# Fitting an antibody to a nucleotidyl transferase domain

The surface covered by this antibody is mostly helical, with exposed leucines and an isoleucine beside charged arginines and glutamates, and a smaller patch nearer the N-terminus. It belongs to a polymerase nucleotidyl transferase domain-containing protein from Candidatus Uhrbacteria.

Target sequence: MTINEIRNRTKPVFAVNNVTFAGVFGSVARGEGTPSSDIDLLVALRGRRSLLDLIRLQRELEEVLQHRVDLIPIDSLHPRVKPQAMAELCDIYGQRPAL

Starting antibody Fv: VH: EVQLVQSGAEVKKPGASVKVSCKASGYTFTKEFMYWVRQAPGQGLEWIGEISPEFGLSNFNEKFKSRATLTVDTSTSTAYLELSSLRSEDTAVYYCARGLRLDYWGQGTLVTVSS VL: DIQMTQSPSSLSASVGDRVTITCKASQNDFYFSAWFQQKPGKAPKGLIRSGTTLYSGVPSRFSGSGSGTDFTLTISSLQPEDFATYYCQQRSSSSLTFGQGTKVEIK

Folding the sequences together gives this model.
């Protein structure tokens, strides 16, 4: 699945879930994905969101993509992992937040 | 095959509580959200709430938030709706439905609230 | 608060007729609509999801269309088993809302 296809399928879901930014990282972003690869998504959300909101968003994204999705809020990235994730990040929705 | 089998009809007095069960089979129970929807006689469908069986986390239509509780028992693949402080306008058929698409529905449970 | 209004609330039609039911949302902040069919004494059954996608086993005479706040269910040639009540459903954020229903009756 291409980045453009991911962008097109996920846009409606992000629009209604108060998502301000989303990007693809990991193997799919590096061009190393397989047909069975999980899709790693980094997201920023407007306001405070419950764990249930994140679980539902993940399930909604999995439904439109027909792939497993690892959904990670940007403010939940461990500091040691963040530089690598941000370096490979392919923006698919909204404005990338300032670090 | 996916099946959702609900508990039997209930008759309750105003002010009581009711607990409706929904036993799921034919799929991995923790992998799908469960929805609760009701329908008063001659009326349309009304969403009550949703629960993630994997985490036991629930969210509600604001109308029901103060009176409804959703729970699951993953060992029996069963979801529960409890509605308290019942009134006559809570008389309805209560449904469970599986997944974000509501693709499978239970048979419904009639709850009658009368004095 | 998203409110869904269906038109008409009821209609009478004959076998073979083309039937159109519309659903209007109060806000344009949802990512898809769905359509459900319900017969008396039965649980609802899914017809259309994600605006235009048929549920498994749904005949091709059913179709969905629309964008923004306006959505349409069309039955191209009404069959005897299609006399039922139809509900639109919208999902947005953490909210799920049904329209008030449209009863399709035999003329």
């Amino acid at each position: 699945m291409t980045i453009n296809e991911i962008r097109n399928r996920t846009k409606p879901v992000f629009a209604v879930n108060n998502v301000t930014f989303a990007g693809v990282f990991g193997s799919v972003a590096r061009g190393e994905g397989t047909p069975s690869s999980d899709i790693d998504l980094l997201v920023a959300l407007r306001g405070r969101r419950s764990l249930l909101d994140l679980i539902r968003l993940q399930r909604e994204l999995e439904e439109v993509l027909q792939h497993r999705v690892d959904l990670i809020p940007i403010d939940s990235l461990h500091p040691r992992v963040k530089p690598q994730a941000m370096a490979e990040l392919c923006d698919i929705y909204g404005q990338r937040p300032a670090l | 095959e996916v099946q959702l089998v609900q508990s039997g009809a209930e008759v309750k007095k105003p002010g009581a509580s009711v607990k409706v069960s929904c036993k799921a089979s034919g799929y991995t129970f923790t992998k799908e959200f469960m929805y609760w929807v009701r329908q008063a006689p001659g009326q349309g469908l009304e969403w009550i709430g949703e629960i993630s069986p994997e985490f036991g986390l629930s969210n509600f239509n604001e109308k029901f938030k103060s009176r409804a509780t959703l729970t699951v028992d993953t060992s029996t693949s069963t979801a529960y709706l409890e509605l308290s402080s019942l009134r006559s306008e809570d008389t309805a058929v209560y449904y469970c439905a599986r997944g974000l698409r509501l693709d499978y529905w239970g048979q419904g449970t009639l709850v009658t609230v009368s004095s | 608060d998203i409110q869904m209004t269906q038109s008409p609330s009821s209609l009478s039609a004959s076998v073979g007729d083309r039937v159109t039911i519309t659903c209007k949302a109060s806000q344009n902040d949802f990512y898809f609509s769905a359509w459900f069919q319900q017969k008396p004494g039965k649980a609802p059954k899914g017809l259309i999801r994600s605006g235009t996608t048929l549920y498994s086993g749904v005949p091709s005479r059913f179709s969905g269309s629309g964008s923004g706040t306006d959505f349409t269910l069309t039955i191209s040639s009404l069959q005897p088993e299609d006399f039922a009540t139809y509900y639109c459903q919208q999902r947005s954020s953490s909210s799920l809302t049904f329209g008030q229903g449209t009863k399709v009756e035999i003329k």

All structures and binding effects here come from computation, and none has been measured. Residues are numbered sequentially along each chain, without an antibody numbering scheme. Each design is compared with the parent, the best design up to that point.

At the start, heavy-chain F33, F55 and L57 cover target L51, L52 and I55. Heavy-chain E50, E54 and R101 form salt bridges with target R56, R59 and E63, respectively.

## The helical face

What happens with heavy-chain T to V at position 30 and L to T at position 57? T30 grazes target R59, and L57 rests on target L51 and L52. The pair is predicted to be very harmful, leaving no reliable pose. Shorter, polar threonine may cover the leucines poorly, though either mutation could be responsible.

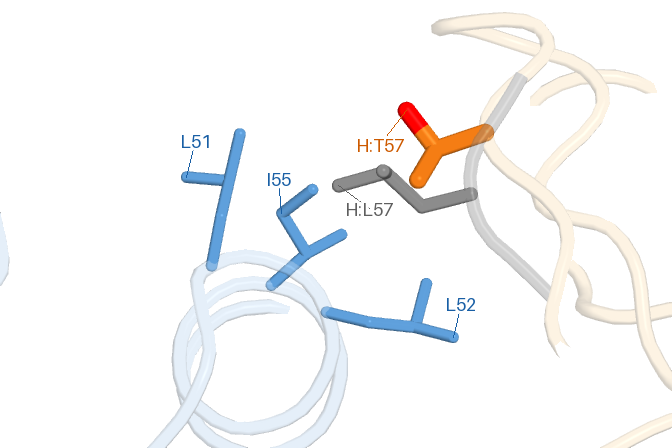
Heavy-chain L to T at position 57 near target L51, L52 and I55, with the old side chain gray, the new one orange and the target's residues blue. In every panel, a dashed line is a polar contact in that particular model; a bond that most other predictions lack is treated as absent in the text.

How does the antibody take heavy-chain S to R at position 52 with light-chain R to K at position 91? S52 brushes target L52 and I55, while R91 lies against target R56 and pairs with target E60. The modelled interface deteriorates sharply, and the antibody cannot be placed with confidence. A long cation may fit badly beside hydrophobic residues, or lysine may not reproduce arginine's contacts.

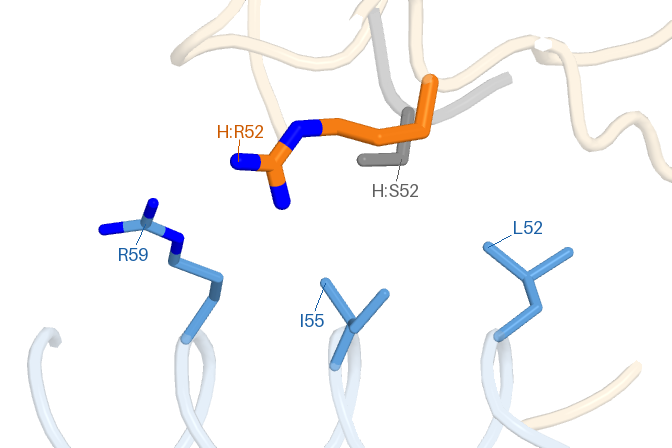
Heavy-chain S to R at position 52, with target L52, I55 and R59.

## The N-terminal patch and the leucine pair

What does light-chain Y to S at position 31 do? The tyrosine lies on target P12, V13 and V16. This design is predicted to bind more tightly and becomes the parent. Serine only skims P12, light-chain F32 now settles on V16, and light-chain R91 stops packing against target R56. Removing the ring may let the loop seat differently.

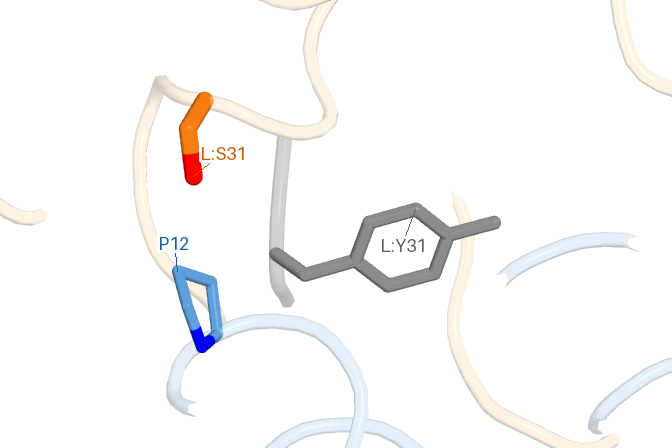
Light-chain Y to S at position 31 near target P12, with the old binder overlaid on the new pose.

Does light-chain S to N at position 93 matter? The serine's backbone hydrogen-bonds to target R56. The mutation is predicted to be harmless but no help, so the parent stays. Asparagine keeps the bond, as is reasonable for a contact made by the main chain.

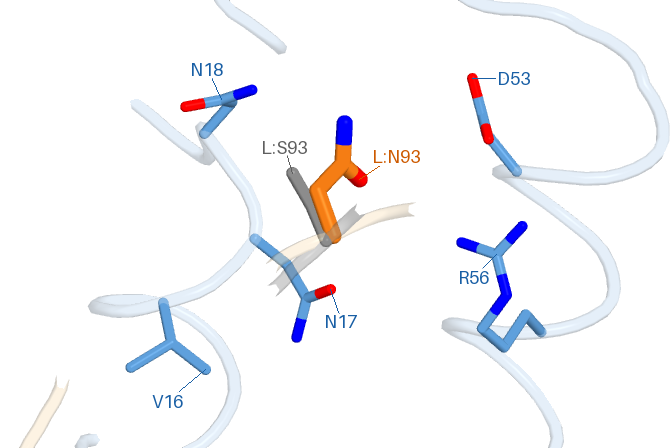
Light-chain S to N at position 93, with target V16, N17, N18, D53 and R56.

What about heavy-chain L to F at position 57 with S to G at position 58? L57 covers target L51 and L52, and S58 just reaches L52. Predicted binding is far weaker, with no dependable pose. The ring may be the wrong shape for this patch, or glycine may loosen the loop.

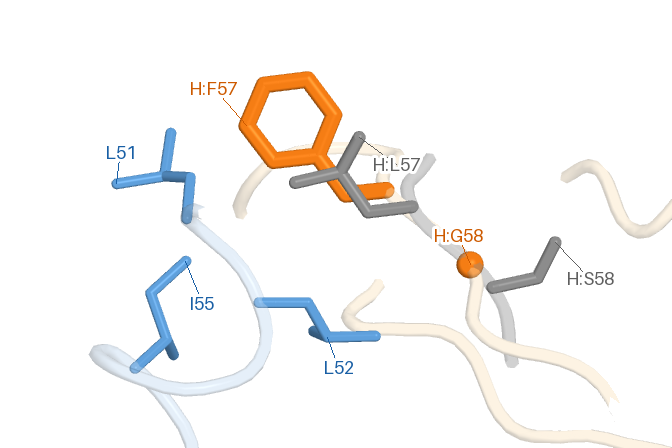
Heavy-chain L to F at position 57 and S to G at position 58, with target L51, L52 and I55.

What follows from light-chain D to N at position 29 and F to Y at position 32? D29 has no stable contact, whereas F32 sits on target P12, V13 and V16. The modelled interface improves, and both mutations carry forward. N29 grazes V16 and Y32 makes no lasting contact, but light-chain F30 now rests on target A15, and heavy-chain L100 and light-chain R91 pack against target R56. The benefit seems to come from reseating the interface and cannot be assigned to one mutation.

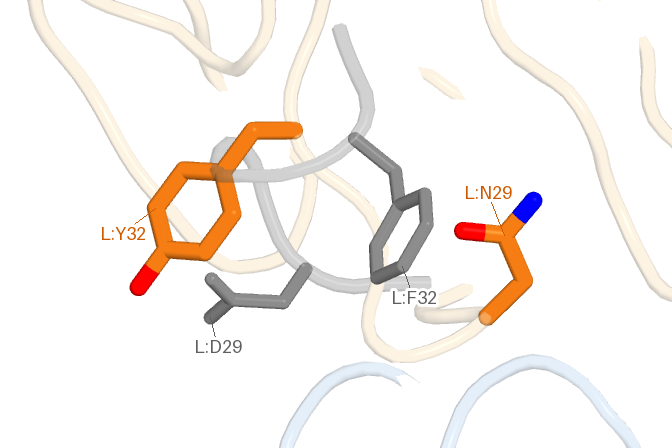
Light-chain F to Y at position 32 and D to N at position 29, with the old binder overlaid on the new pose and no target residue close enough to draw.

How do light-chain Y to F at position 55 and S to L at position 93 fare? Y55 has no steady contact, and S93 now only brushes target V16, N17, N18 and R56. The pair is predicted to be helpful and gives the new parent. L93 packs against N17 and N18 and makes a backbone hydrogen bond to R56, while F55 stays out of contact. Leucine's larger surface is the likelier cause, although neither mutation is tested alone.

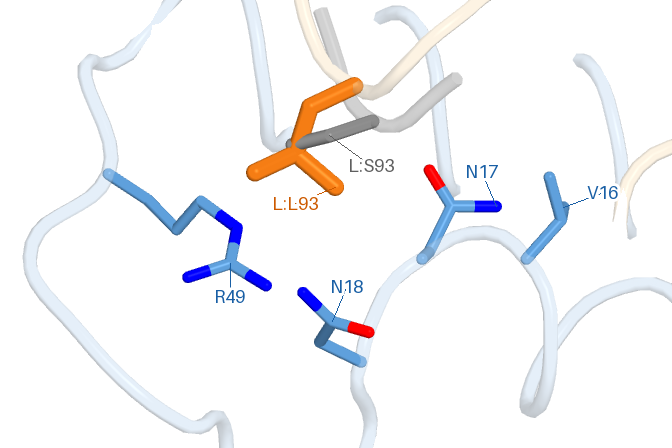
Light-chain S to L at position 93, with target V16, N17, N18 and R49.

## Around the target's arginines

What comes of heavy-chain S to F at position 52 with light-chain L to N at position 93? S52 lightly touches target L52 and I55, and L93 lies on target N17 and N18, its backbone bonded to target R56. The design is predicted to bind more weakly. F52 packs on target I55 and R59, N93 trades leucine's contacts for a hydrogen bond to N18, and light-chain F30 leaves target A15. The new contacts apparently do not repay those losses.

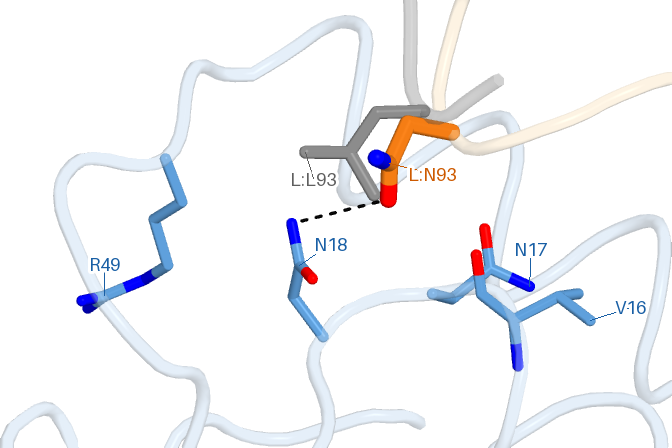
Light-chain L to N at position 93, with target V16, N17, N18 and R49.

And if light-chain L to N at position 93 comes with heavy-chain K to E at position 31? K31 bonds to target R59 through its backbone, and L93 has the contacts just described. The modelled interface deteriorates. Both positions keep their backbone bonds, but the packing on target N17 and N18 disappears. That loss is a plausible cause, though the charge reversal may contribute.

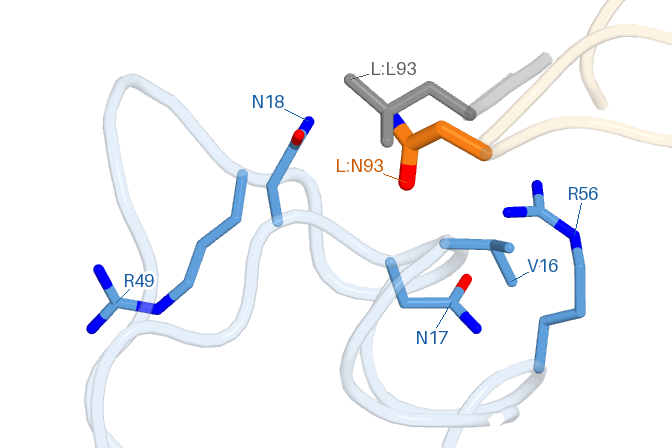
Light-chain L to N at position 93, with target V16, N17, N18, R49 and R56.

What is the effect of heavy-chain S to F at position 52 with L to F at position 102? S52 skims target L52 and I55, and L102 has no regular contact. Together they are predicted to be harmful. F52 again meets target I55 and R59, while F102 stays clear of the target. Light-chain N29 and Y32 gain packing on target V16, and Y32 bonds to target N17. However, heavy-chain E54 loses its salt bridge to R59 and light-chain F30 leaves target A15, suggesting an unfavorable shift in pose.

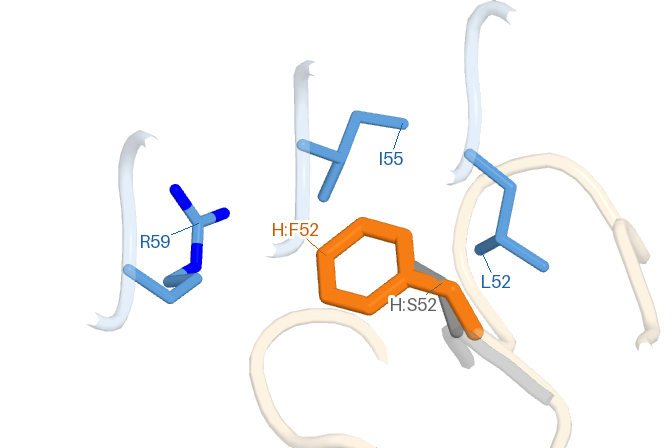
Heavy-chain S to F at position 52, with target L52, I55 and R59.

## The rim and the hydrophobic center

What do heavy-chain S to T at position 58 and light-chain N to A at position 29 change? The old residues graze target L52 and V16, respectively. Binding is predicted to weaken. Both light touches persist and light-chain Y32 packs on V16, but light-chain L93 slips off target N17. These small shifts do not clearly explain the result.

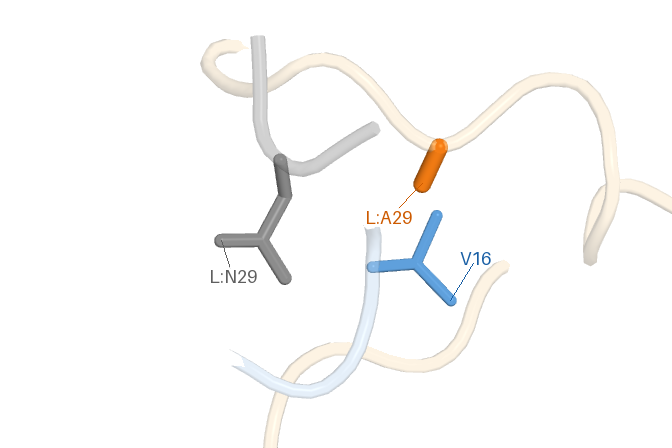
Light-chain N to A at position 29 near target V16, with the old binder overlaid on the new pose.

What about heavy-chain L to M at position 57 with S to A at position 58? L57 lies on target L51 and L52, with S58 at the edge of L52. The modelled interface deteriorates, although the new residues touch the same partners. The contacts offer no explanation; methionine's flexibility or the missing serine hydroxyl might matter.

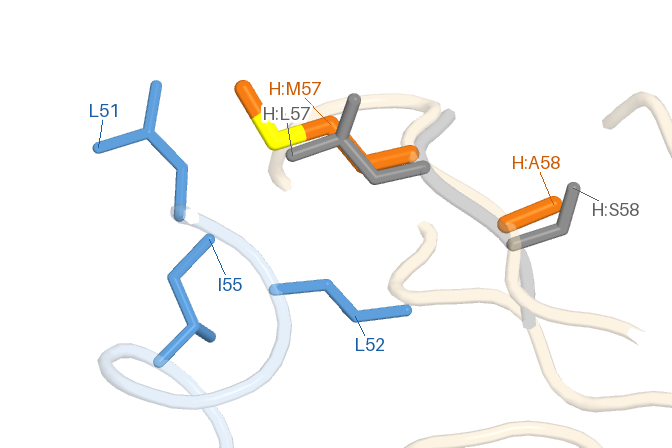
Heavy-chain L to M at position 57 and S to A at position 58, with target L51, L52 and I55.

What does heavy-chain S to F at position 52 do alone? Serine makes only glancing contact with target L52 and I55. The mutation is predicted to be harmful by itself. The ring packs on target I55 and R59, and light-chain Y32 reaches target V16 and E60, but the salt bridge from heavy-chain E54 to R59 breaks. Light-chain F30 leaves target A15, as in both other designs with F52, so bulk here probably displaces the antibody.

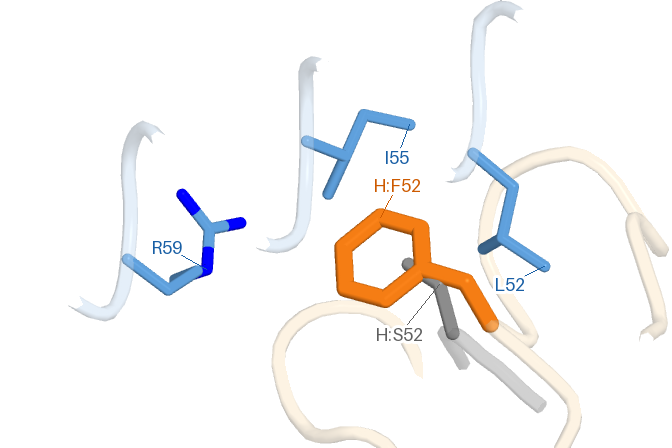
Heavy-chain S to F at position 52 as a single mutation, with target L52, I55 and R59.

Does light-chain S to G at position 92 make a difference? This serine has no consistent target contact. Predicted binding is essentially unchanged, and the parent is kept. Glycine makes no contact either, so the side chain seems to contribute little.

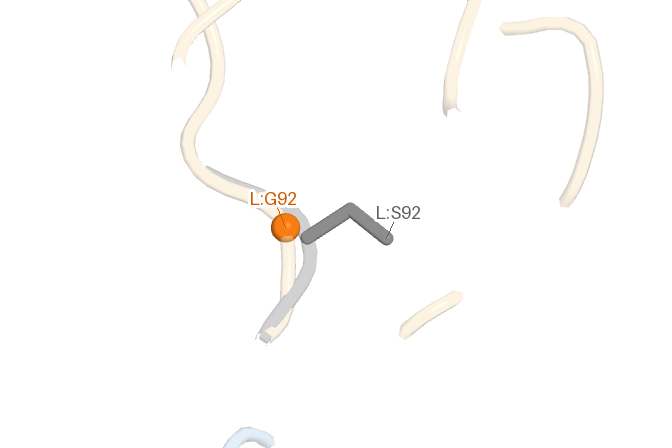
Light-chain S to G at position 92, with no target residue near enough to draw.

How do heavy-chain E to I at position 32 and L to A at position 57 turn out? E32 brushes target R59, and L57 covers target L51 and L52. The antibody is predicted to bind much more weakly, and no convincing pose emerges. Alanine probably leaves the leucines uncovered, though removing an acid near R59 could also hurt.

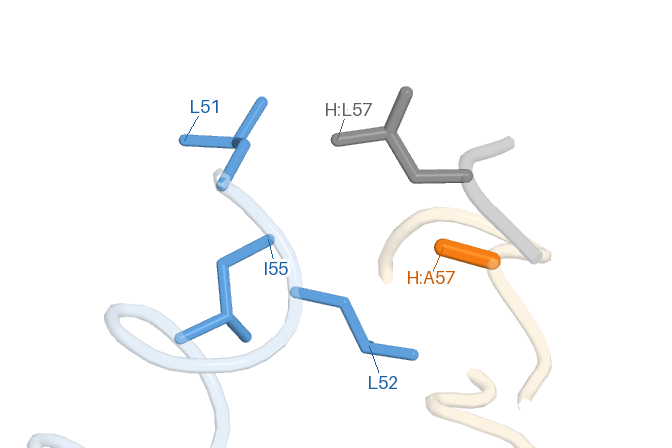
Heavy-chain L to A at position 57, with target L51, L52 and I55.

What results from heavy-chain F to L at position 33 with light-chain N to M at position 29? F33 spans target L52, I55 and R56, while N29 grazes target V16. The combination is predicted to be harmful. L33 keeps only R56, and heavy-chain L57 loses L52. On the light chain, M29 and Y32 pack on V16, Y32 bonds to target E60, and R49 pairs with target E63. These gains seem not to compensate for a thinner hydrophobic center.

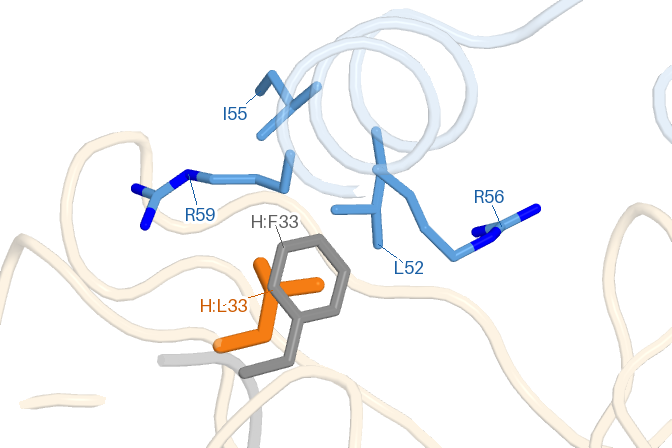
Heavy-chain F to L at position 33, with target L52, I55, R56 and R59.

## The assembled interface

The best design carries five mutations, all in the light chain: D to N at position 29, Y to S at 31, F to Y at 32, Y to F at 55 and S to L at 93. It is predicted to bind far more tightly than the starting antibody, with moderate confidence in the modelled interface.

Best design: VH: EVQLVQSGAEVKKPGASVKVSCKASGYTFTKEFMYWVRQAPGQGLEWIGEISPEFGLSNFNEKFKSRATLTVDTSTSTAYLELSSLRSEDTAVYYCARGLRLDYWGQGTLVTVSS VL: DIQMTQSPSSLSASVGDRVTITCKASQNNFSYSAWFQQKPGKAPKGLIRSGTTLFSGVPSRFSGSGSGTDFTLTISSLQPEDFATYYCQQRSLSSLTFGQGTKVEIK

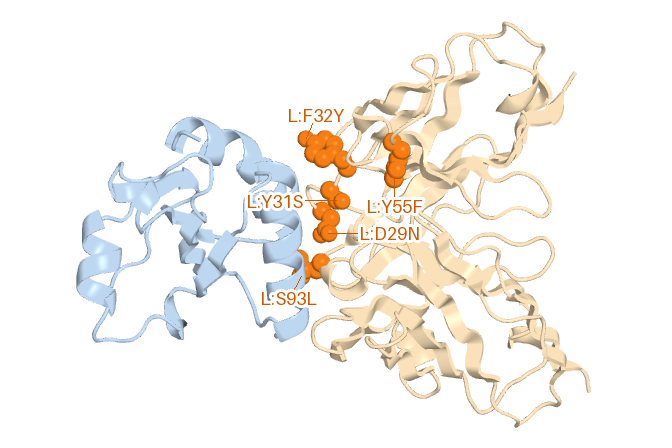
The whole final complex, with the target pale blue, the binder pale orange and side chains that differ from the start as orange spheres.

## What the target wants

The predictions favor hydrophobic cover for target L51, L52 and I55, supplied by aromatics at heavy-chain positions 33 and 55 and leucine at 57. Every design replacing that leucine fares worse, though each carries a second mutation.

Around this center, the modelled interface uses complementary charges: heavy-chain E50 for target R56, E54 for target R59 and R101 for target E63. Heavy-chain L100 lies across target R56, R59 and E60, and light-chain R91 packs against R56 despite their like charges.

On the light chain, the predictions favor serine over tyrosine at position 31, F30 against target A15, and leucine at 93 against target N17 and N18, with S94 hydrogen-bonding to target D53. They argue against bulk at heavy-chain position 52, and against gaining rim contacts at the expense of central packing or the salt bridge to target R59.